The target is a transcriptional repressor from Betaproteobacteria.

Target sequence: MIANPDTAHSHPAAPDAPSARELITARGGRVTRTRVAVLDVLRSAPRPLNHDQIAAELEAAGEQHDRVTLYRALDWLVEQGIATRVAGSDRAWKFELVRDTGHRHAHFHCQRCGRVLCLDEVEPALAGALPAGFRLEQAELVLHGACADCTAPPPTP

Starting minibinder: QRRYTFTVTADVEFPGRPIPITLTMRFVSDDDDDDRVDALRAYSVVAFKRRVRRLFGDGPRMRIRVRRRQ

The two are predicted to dock like this:
């Protein structure tokens, strides 16, 4: 459904987030049981979790896993921008989902037809630590140009 | 709470045509003291440059303009 002008990213429905399977597939990834299970654990977590906490949640959910497979799934999720690493207090990384809340996203605006396209990319932290006392509420990056329909050659009959 | 909105715009120079790129950021503070607003402006410029560099590498020149919305 991506790139439909009527459903362009401008206003995603808030609590109806895509399933774990849908998120993985949208990144071109192979849907594995461990990727789905880890993503679901992170989605349900109220705070970032470290490796041991994620492993415990998988065991509580009845998911079999080994350490290497868990680490590979987390690495893949981070590489794809579905999850992010957060510094932990004891030199251990914690992990959380990158929330699709509209805080940081990119749009392409076609200057010829006015179409707005959502770019399916998760942006990392933009510039490091914010000045003390401030929080980033929203960031929007807009590129202006001509969309594929406005630059494509006419179809031959 | 107090909101601070910055819009950073540049025509990013590429072979051919410049590409207009805009970054808008909205910040929230629990403090009413505005003395650190200049730091937010600087942060916004750095964030813009990093994002453009990530998208397009270290090549393009840019003429950057920053506007604060009230």
């Amino acid at each position: 459904m991506i790139a439909n002008p009527d459903t362009a990213h401008s206003h995603p429905a808030a609590p109806d987030a895509p399933s774990a399977r849908e998120l993985i597939t949208a990144r071109g990834g192979r849907v594995t049981r461990t990727r789905v299970a880890v993503l679901d654990v992170l989605r349900s977590a109220p705070r970032p979790l470290n490796h041991d906490q994620i492993a415990a949640e998988l065991e509580a959910a009845g998911e079999q896993h080994d350490r290497v497979t868990l680490y590979r799934a987390l690495d893949w999720l981070v590489e794809q921008g579905i999850a992010t690493r957060v510094a932990g207090s004891d030199r251990a990384w914690k992990f959380e989902l990158v929330r699709d809340t509209g805080h940081r996203h990119a749009h392409f605006h076609c200057q010829r037809c006015g179409r707005v396209l959502c770019l399916d990319e998760v942006e990392p932290a933009l510039a490091g630590a914010l000045p003390a006392g401030f929080r980033l509420e929203q960031a929007e990056l807009v590129l202006h140009g001509a969309c594929a329909d406005c630059t494509a050659p006419p179809p031959t009959p | 709470q107090r909101r601070y909105t910055f819009t950073v715009t540049a025509d990013v120079e590429f072979p051919g045509r410049p590409i207009p790129i805009t970054l808008t950021m909205r910040f929230v503070s629990d403090d009413d003291d505005d003395d650190r607003v200049d730091a937010l402006r600087a942060y916004s410029v750095v964030a813009f440059k990093r994002r453009v560099r990530r998208l397009f590498g270290d090549g393009p020149r840019m003429r950057i303009r920053v506007r604060r919305r009230q």

All structures and binding effects here are predictions rather than measurements, and they may be mistaken.

Leu40Phe, in the binder's helix, is predicted to bind worse than the starting design, our first reference. The leucine rests against target Pro131 and Phe134, whereas the variant cannot be placed with confidence. A rigid ring may be too bulky for this spot.

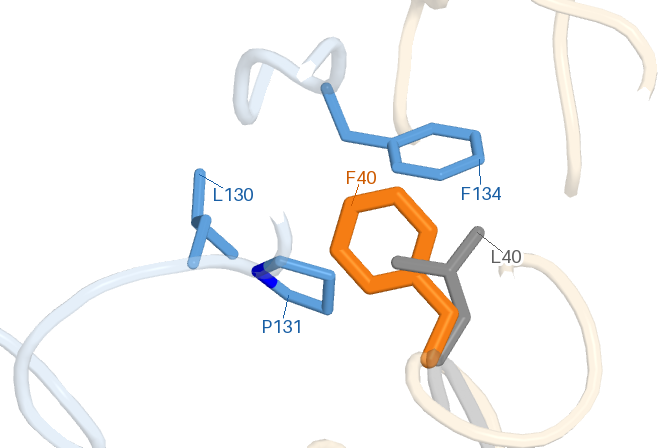
Leu40Phe overlaid on the reference pose, with the old side chain in gray, the new one in orange, and target Leu130, Pro131 and Phe134 in blue. Throughout, dashed lines are the polar contacts of just the one model drawn; the description keeps to bonds found in a majority of the models.

Ile21Ser/Leu40Lys is a far poorer predicted binder. Ile21, on the second strand, normally meets target Leu141, so the pair turns nonpolar contacts polar in separate parts of the interface. That probably explains the loss, but no reliable pose emerges and the blame cannot be divided.

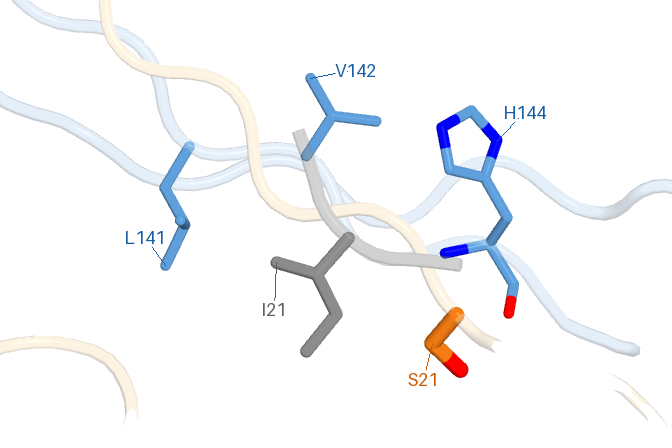
Ile21Ser overlaid on the reference pose, near target Leu141, Val142 and His144.

Leu23Arg, further along that strand, is predicted to bind worse. Leu23 also lies against target Leu141. The variant's placement is uncertain, though burying a charge beside a leucine would presumably be costly.

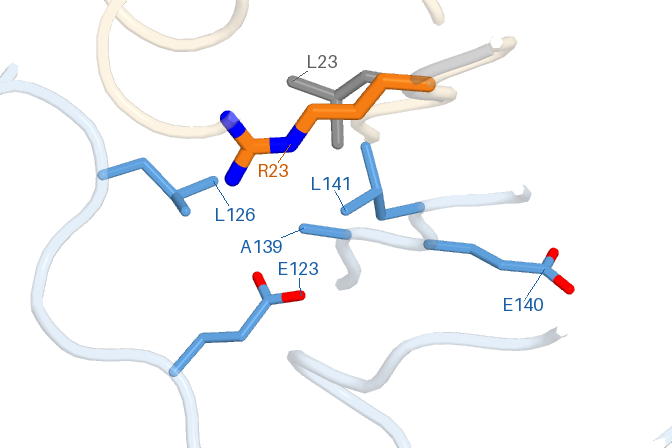
Leu23Arg on the reference pose, with target Leu126, Ala139, Glu140 and Leu141.

Ala47Lys, in the helix, gives a poorer predicted binder. The alanine's methyl group touches target Leu126, and with lysine there is no dependable pose. I suspect the helix runs too close to the target here for a long, charged side chain.

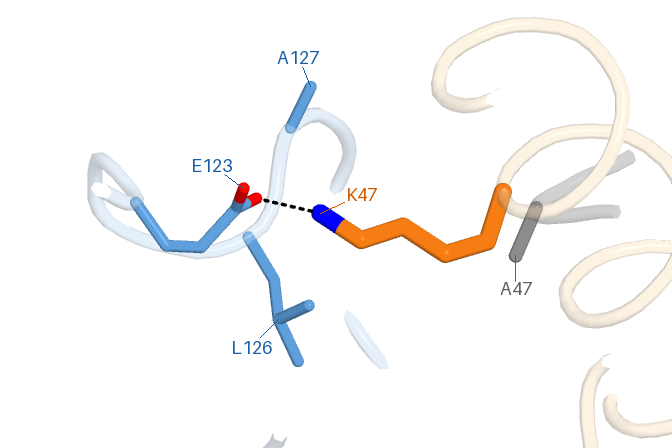
Ala47Lys beside target Glu123, Leu126 and Ala127.

Arg51Trp, a helical turn along, is predicted to bind better and becomes the reference. Arginine leans on target Leu141; tryptophan keeps that contact and spreads to Arg104, His105, Ala106, Pro124 and Ala125. Nearby, binder Arg50 gains a hydrogen bond to the target's Leu126 backbone, and binder Leu55 reaches target Val122. The broad indole plausibly helps by covering more surface.

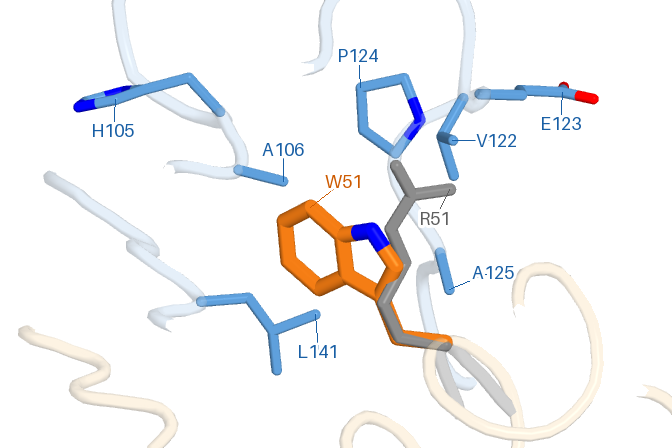
Arg51Trp, with the old binder laid onto the new pose, among target His105, Ala106, Pro124, Ala125 and Leu141.

Pro20Ile, on the second strand, leaves predicted binding about the same and is not kept. Either residue lies against target His144 and makes a backbone hydrogen bond with it, so the proline ring seems dispensable.

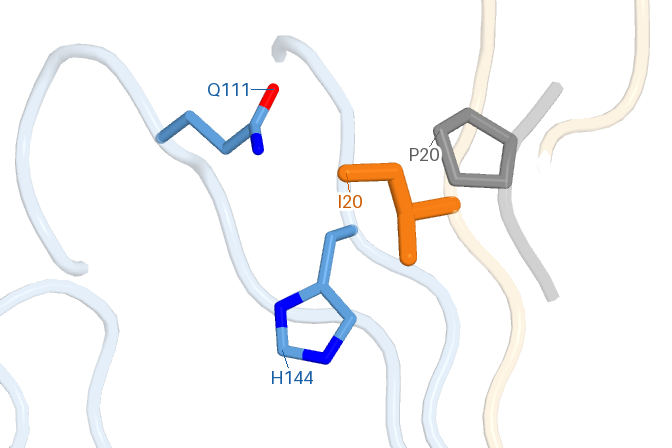
Pro20Ile near target Gln111 and His144.

Phe56Tyr, in the helix, is predicted to bind worse. Phenylalanine sits against target Leu143, while tyrosine only grazes Leu141 and Leu143. The hydroxyl may be unwelcome among these leucines. Distant contacts shift too, with binder Leu40 leaving target Pro131.

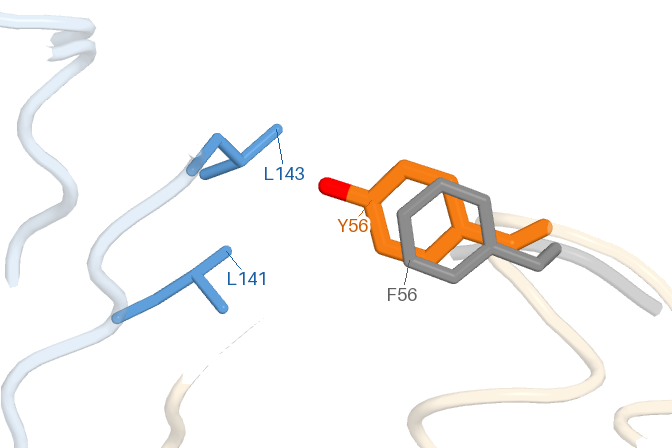
Phe56Tyr by target Leu141 and Leu143, with the old binder laid onto the new pose.

Ala47Ser makes a better predicted binder and is carried forward with Trp51. In the reference, the alanine just brushes target Ala125 and Ala127. Serine contacts target Leu126 and hydrogen-bonds to the Ala127 backbone, suggesting that a small polar group suits this close approach to the loop. The gain comes despite a lost salt bridge between binder Arg54 and target Glu123.

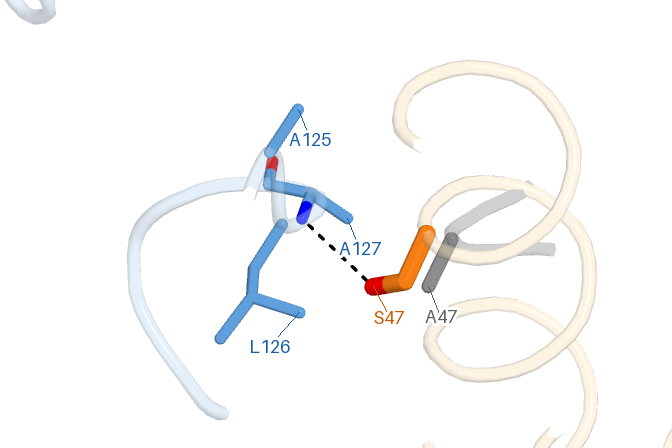
Ala47Ser alongside target Ala125, Leu126 and Ala127.

Tyr4His/Ala39Gly is predicted to bind about as well as the reference, which stays. On the first strand, histidine preserves tyrosine's contact with target Phe134. In the helix, glycine gives up most of alanine's contact with target Pro131. Neither original side chain looks critical, unless the effects cancel.

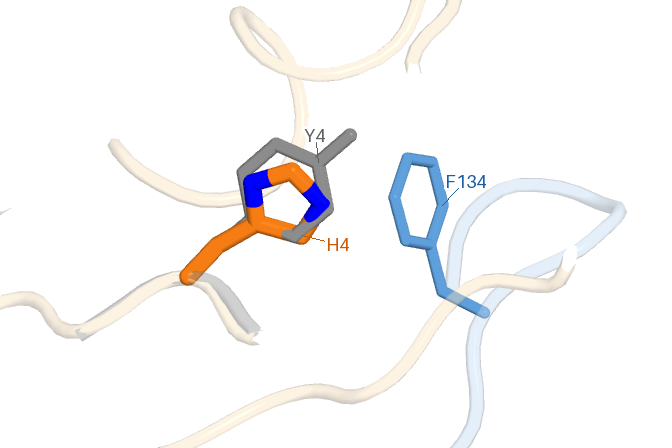
Tyr4His at target Phe134, with the old binder laid onto the new pose.

Leu40Asn is a poorer predicted binder. Asparagine still reaches target Phe134 but loses Pro131. As it is close to leucine in size, and phenylalanine also does worse, the site seems to need both a nonpolar surface and a shape like leucine's.

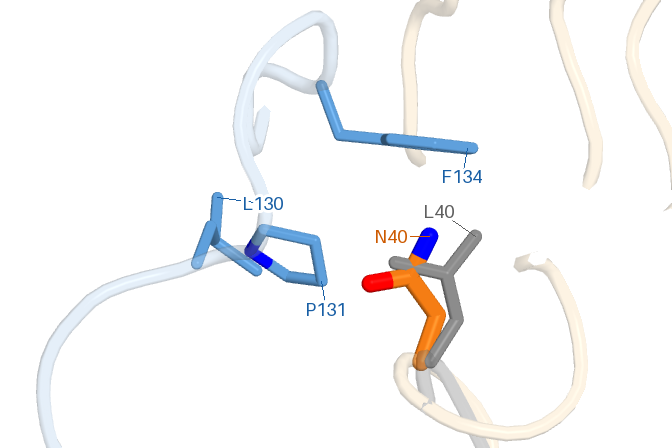
Leu40Asn with target Leu130, Pro131 and Phe134.

Ser29Tyr, at the end of the second strand, makes little difference to predicted binding and is set aside. Serine hydrogen-bonds to the backbone of target Gly133 and touches Phe134. Tyrosine drops the bond but lies against both residues, perhaps an even trade.

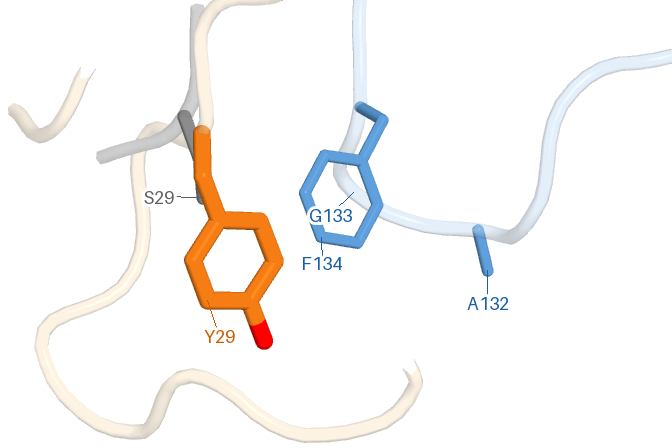
Ser29Tyr next to target Ala132, Gly133 and Phe134.

Met25Glu/Val37Ile is predicted to bind worse. On the second strand, glutamate takes methionine's place against target Leu136 and Ala139, putting a carboxylate on a nonpolar patch. Binder Ser47 also loses its hold on target Leu126 and Ala127. Helix position 37 has no consistent target contact with either residue, so the glutamate is the likelier cause, although it is not tested alone.

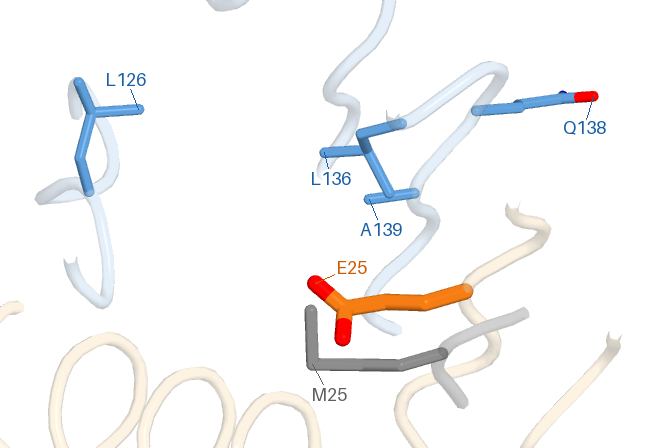
Met25Glu among target Leu126, Leu136, Gln138 and Ala139.

With Thr24Met, predicted binding is essentially unchanged, and threonine stays. This strand position keeps its backbone hydrogen bond to target Glu140, and methionine adds a contact with Gln138 to no evident benefit. The main chain appears to do the work here.

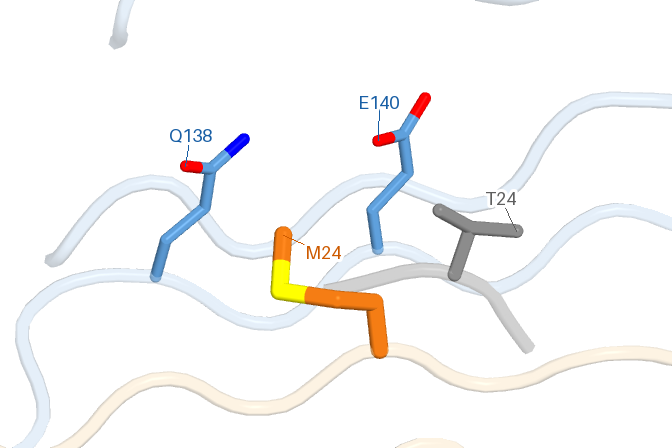
Thr24Met opposite target Gln138 and Glu140.

Thr22Glu/Trp51Asn is predicted to bind better, and both mutations join the reference. On the strand, glutamate retains threonine's backbone pairing with target Val142 and its hydrogen bond to His144, and now also rests against Val142. Asparagine gives up tryptophan's reach to target Arg104, His105, Ala106, Leu126 and Ala139, but keeps Pro124 and Leu141 and hydrogen-bonds to the Ala125 backbone. A well-placed polar bond may substitute for bulk, but neither mutation can be credited separately.

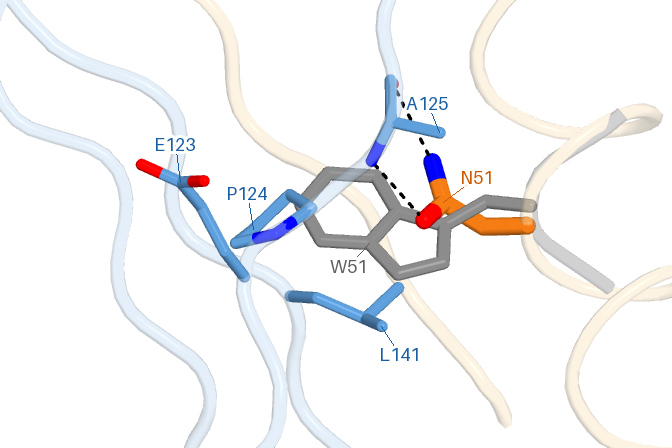
Trp51Asn near target Glu123, Pro124, Ala125 and Leu141, with the old binder laid onto the new pose.

Ser29Ala/Arg54Lys is a comparable predicted binder and is not adopted. Alanine stays against target Phe134 without serine's bond to Gly133, again suggesting that this bond matters little. In the helix, lysine reproduces arginine's hydrogen bond to the backbone of target Glu123.

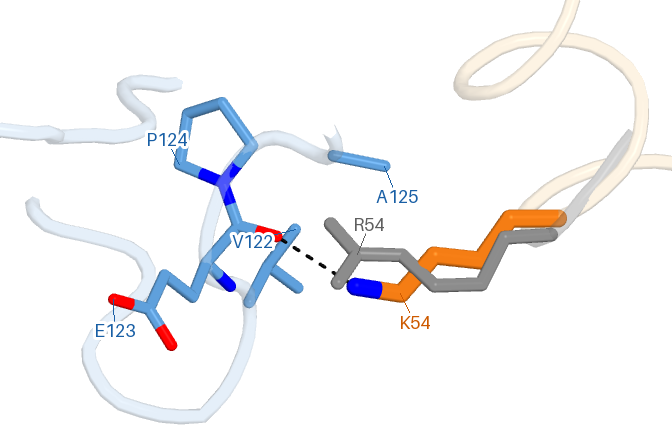
Arg54Lys beside target Val122, Glu123, Pro124 and Ala125.

Pro20Ile, tried on the current reference, is again predicted to bind about the same and is left out. Its interactions with target His144 persist. Binder Leu55 and Phe56 both slip off target Leu143, and the contacts do not explain why that costs so little.

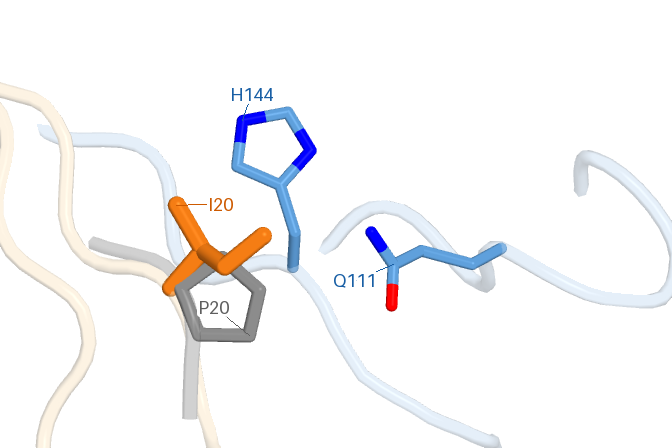
Pro20Ile with target Gln111 and His144, the old binder superposed on the new pose.

Asn51Thr has no clear effect on predicted binding, so asparagine remains. Threonine no longer nestles against target Pro124 and Ala125, but it keeps the Leu141 contact and the hydrogen bond to the Ala125 backbone. Those shared features may be what a small residue needs here.

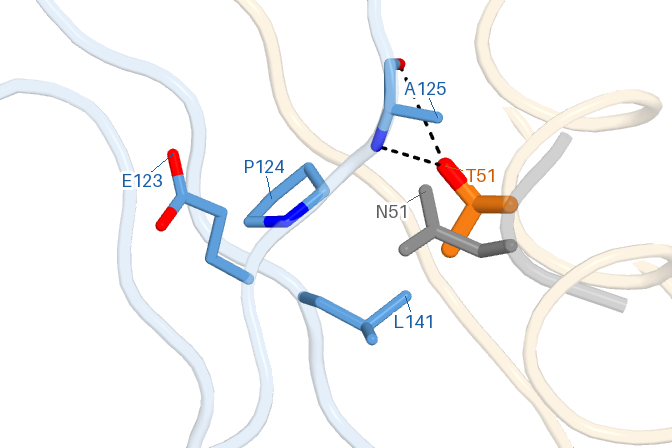
Asn51Thr among target Glu123, Pro124, Ala125 and Leu141.

Ile21Arg is predicted to bind much like the reference and is not retained. By now the isoleucine only skims target Leu141 and Val142. Arginine pairs through its backbone with Val142 and lies along His144, while the backbone bond to target His144 passes from binder Pro20 to Ile19. This end of the strand seems able to rearrange around a new side chain.

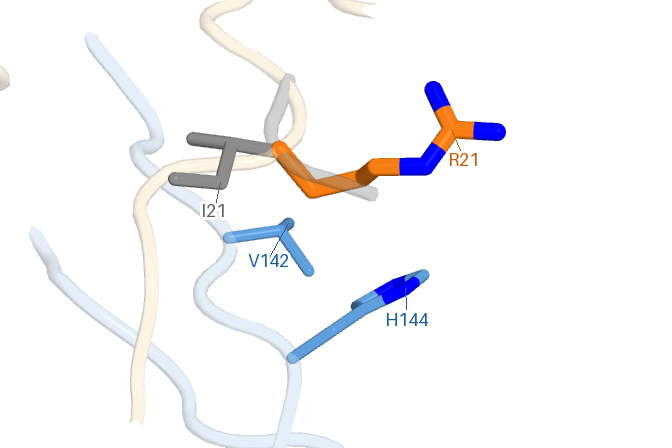
Ile21Arg near target Val142 and His144, with the old binder laid onto the new pose.

The best design overall is Thr22Glu/Ala47Ser/Arg51Asn, which is predicted to bind far better than the start and has a confidently modelled interface.

Final sequence: QRRYTFTVTADVEFPGRPIPIELTMRFVSDDDDDDRVDALRAYSVVSFKRNVRRLFGDGPRMRIRVRRRQ

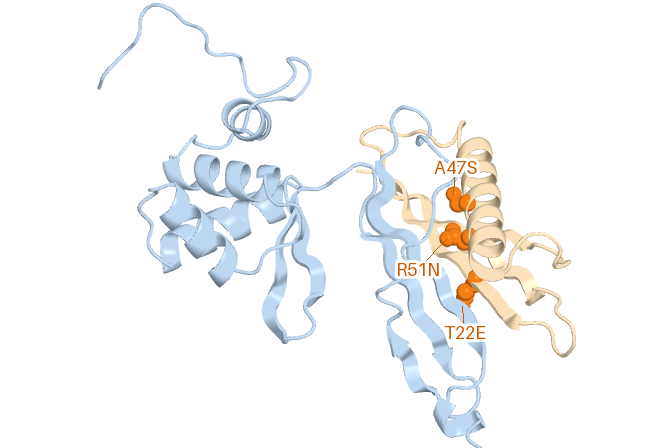
The final complex, with the target in pale blue, the binder in pale orange and the side chains of Thr22Glu/Ala47Ser/Arg51Asn as orange spheres.

The predictions favor a binder that pairs a strand with the target's Arg135 to His144 strand and lays a helix along the preceding loop. Binder positions 20, 22, 24, 26 and 28 supply the backbone hydrogen bonds, and the side chains at 20, 22 and 24 tolerate the changes tried. Binder Arg3 and Arg26 form salt bridges with target Glu137, as binder Asp30 does with target Arg135, though their worth is untested.

Nonpolar side chains are preferred where the binder covers nonpolar target surface: Leu23 on target Leu141, Met25 on Leu136 and Ala139, Leu40 on Pro131 and Phe134, and Phe56 on Leu143. Along the target's loop, the models favor hydrogen bonds to the backbone, from a small serine at binder position 47 and from Tyr43, Arg50 and Arg54. At position 51, tryptophan does better than arginine, and asparagine or threonine serves well alongside Glu22. The choices to avoid, on these predictions, are arginine at 23, probably a negative charge at 25, an aromatic or polar residue at 40, a long charged side chain at 47 and an added hydroxyl at 56.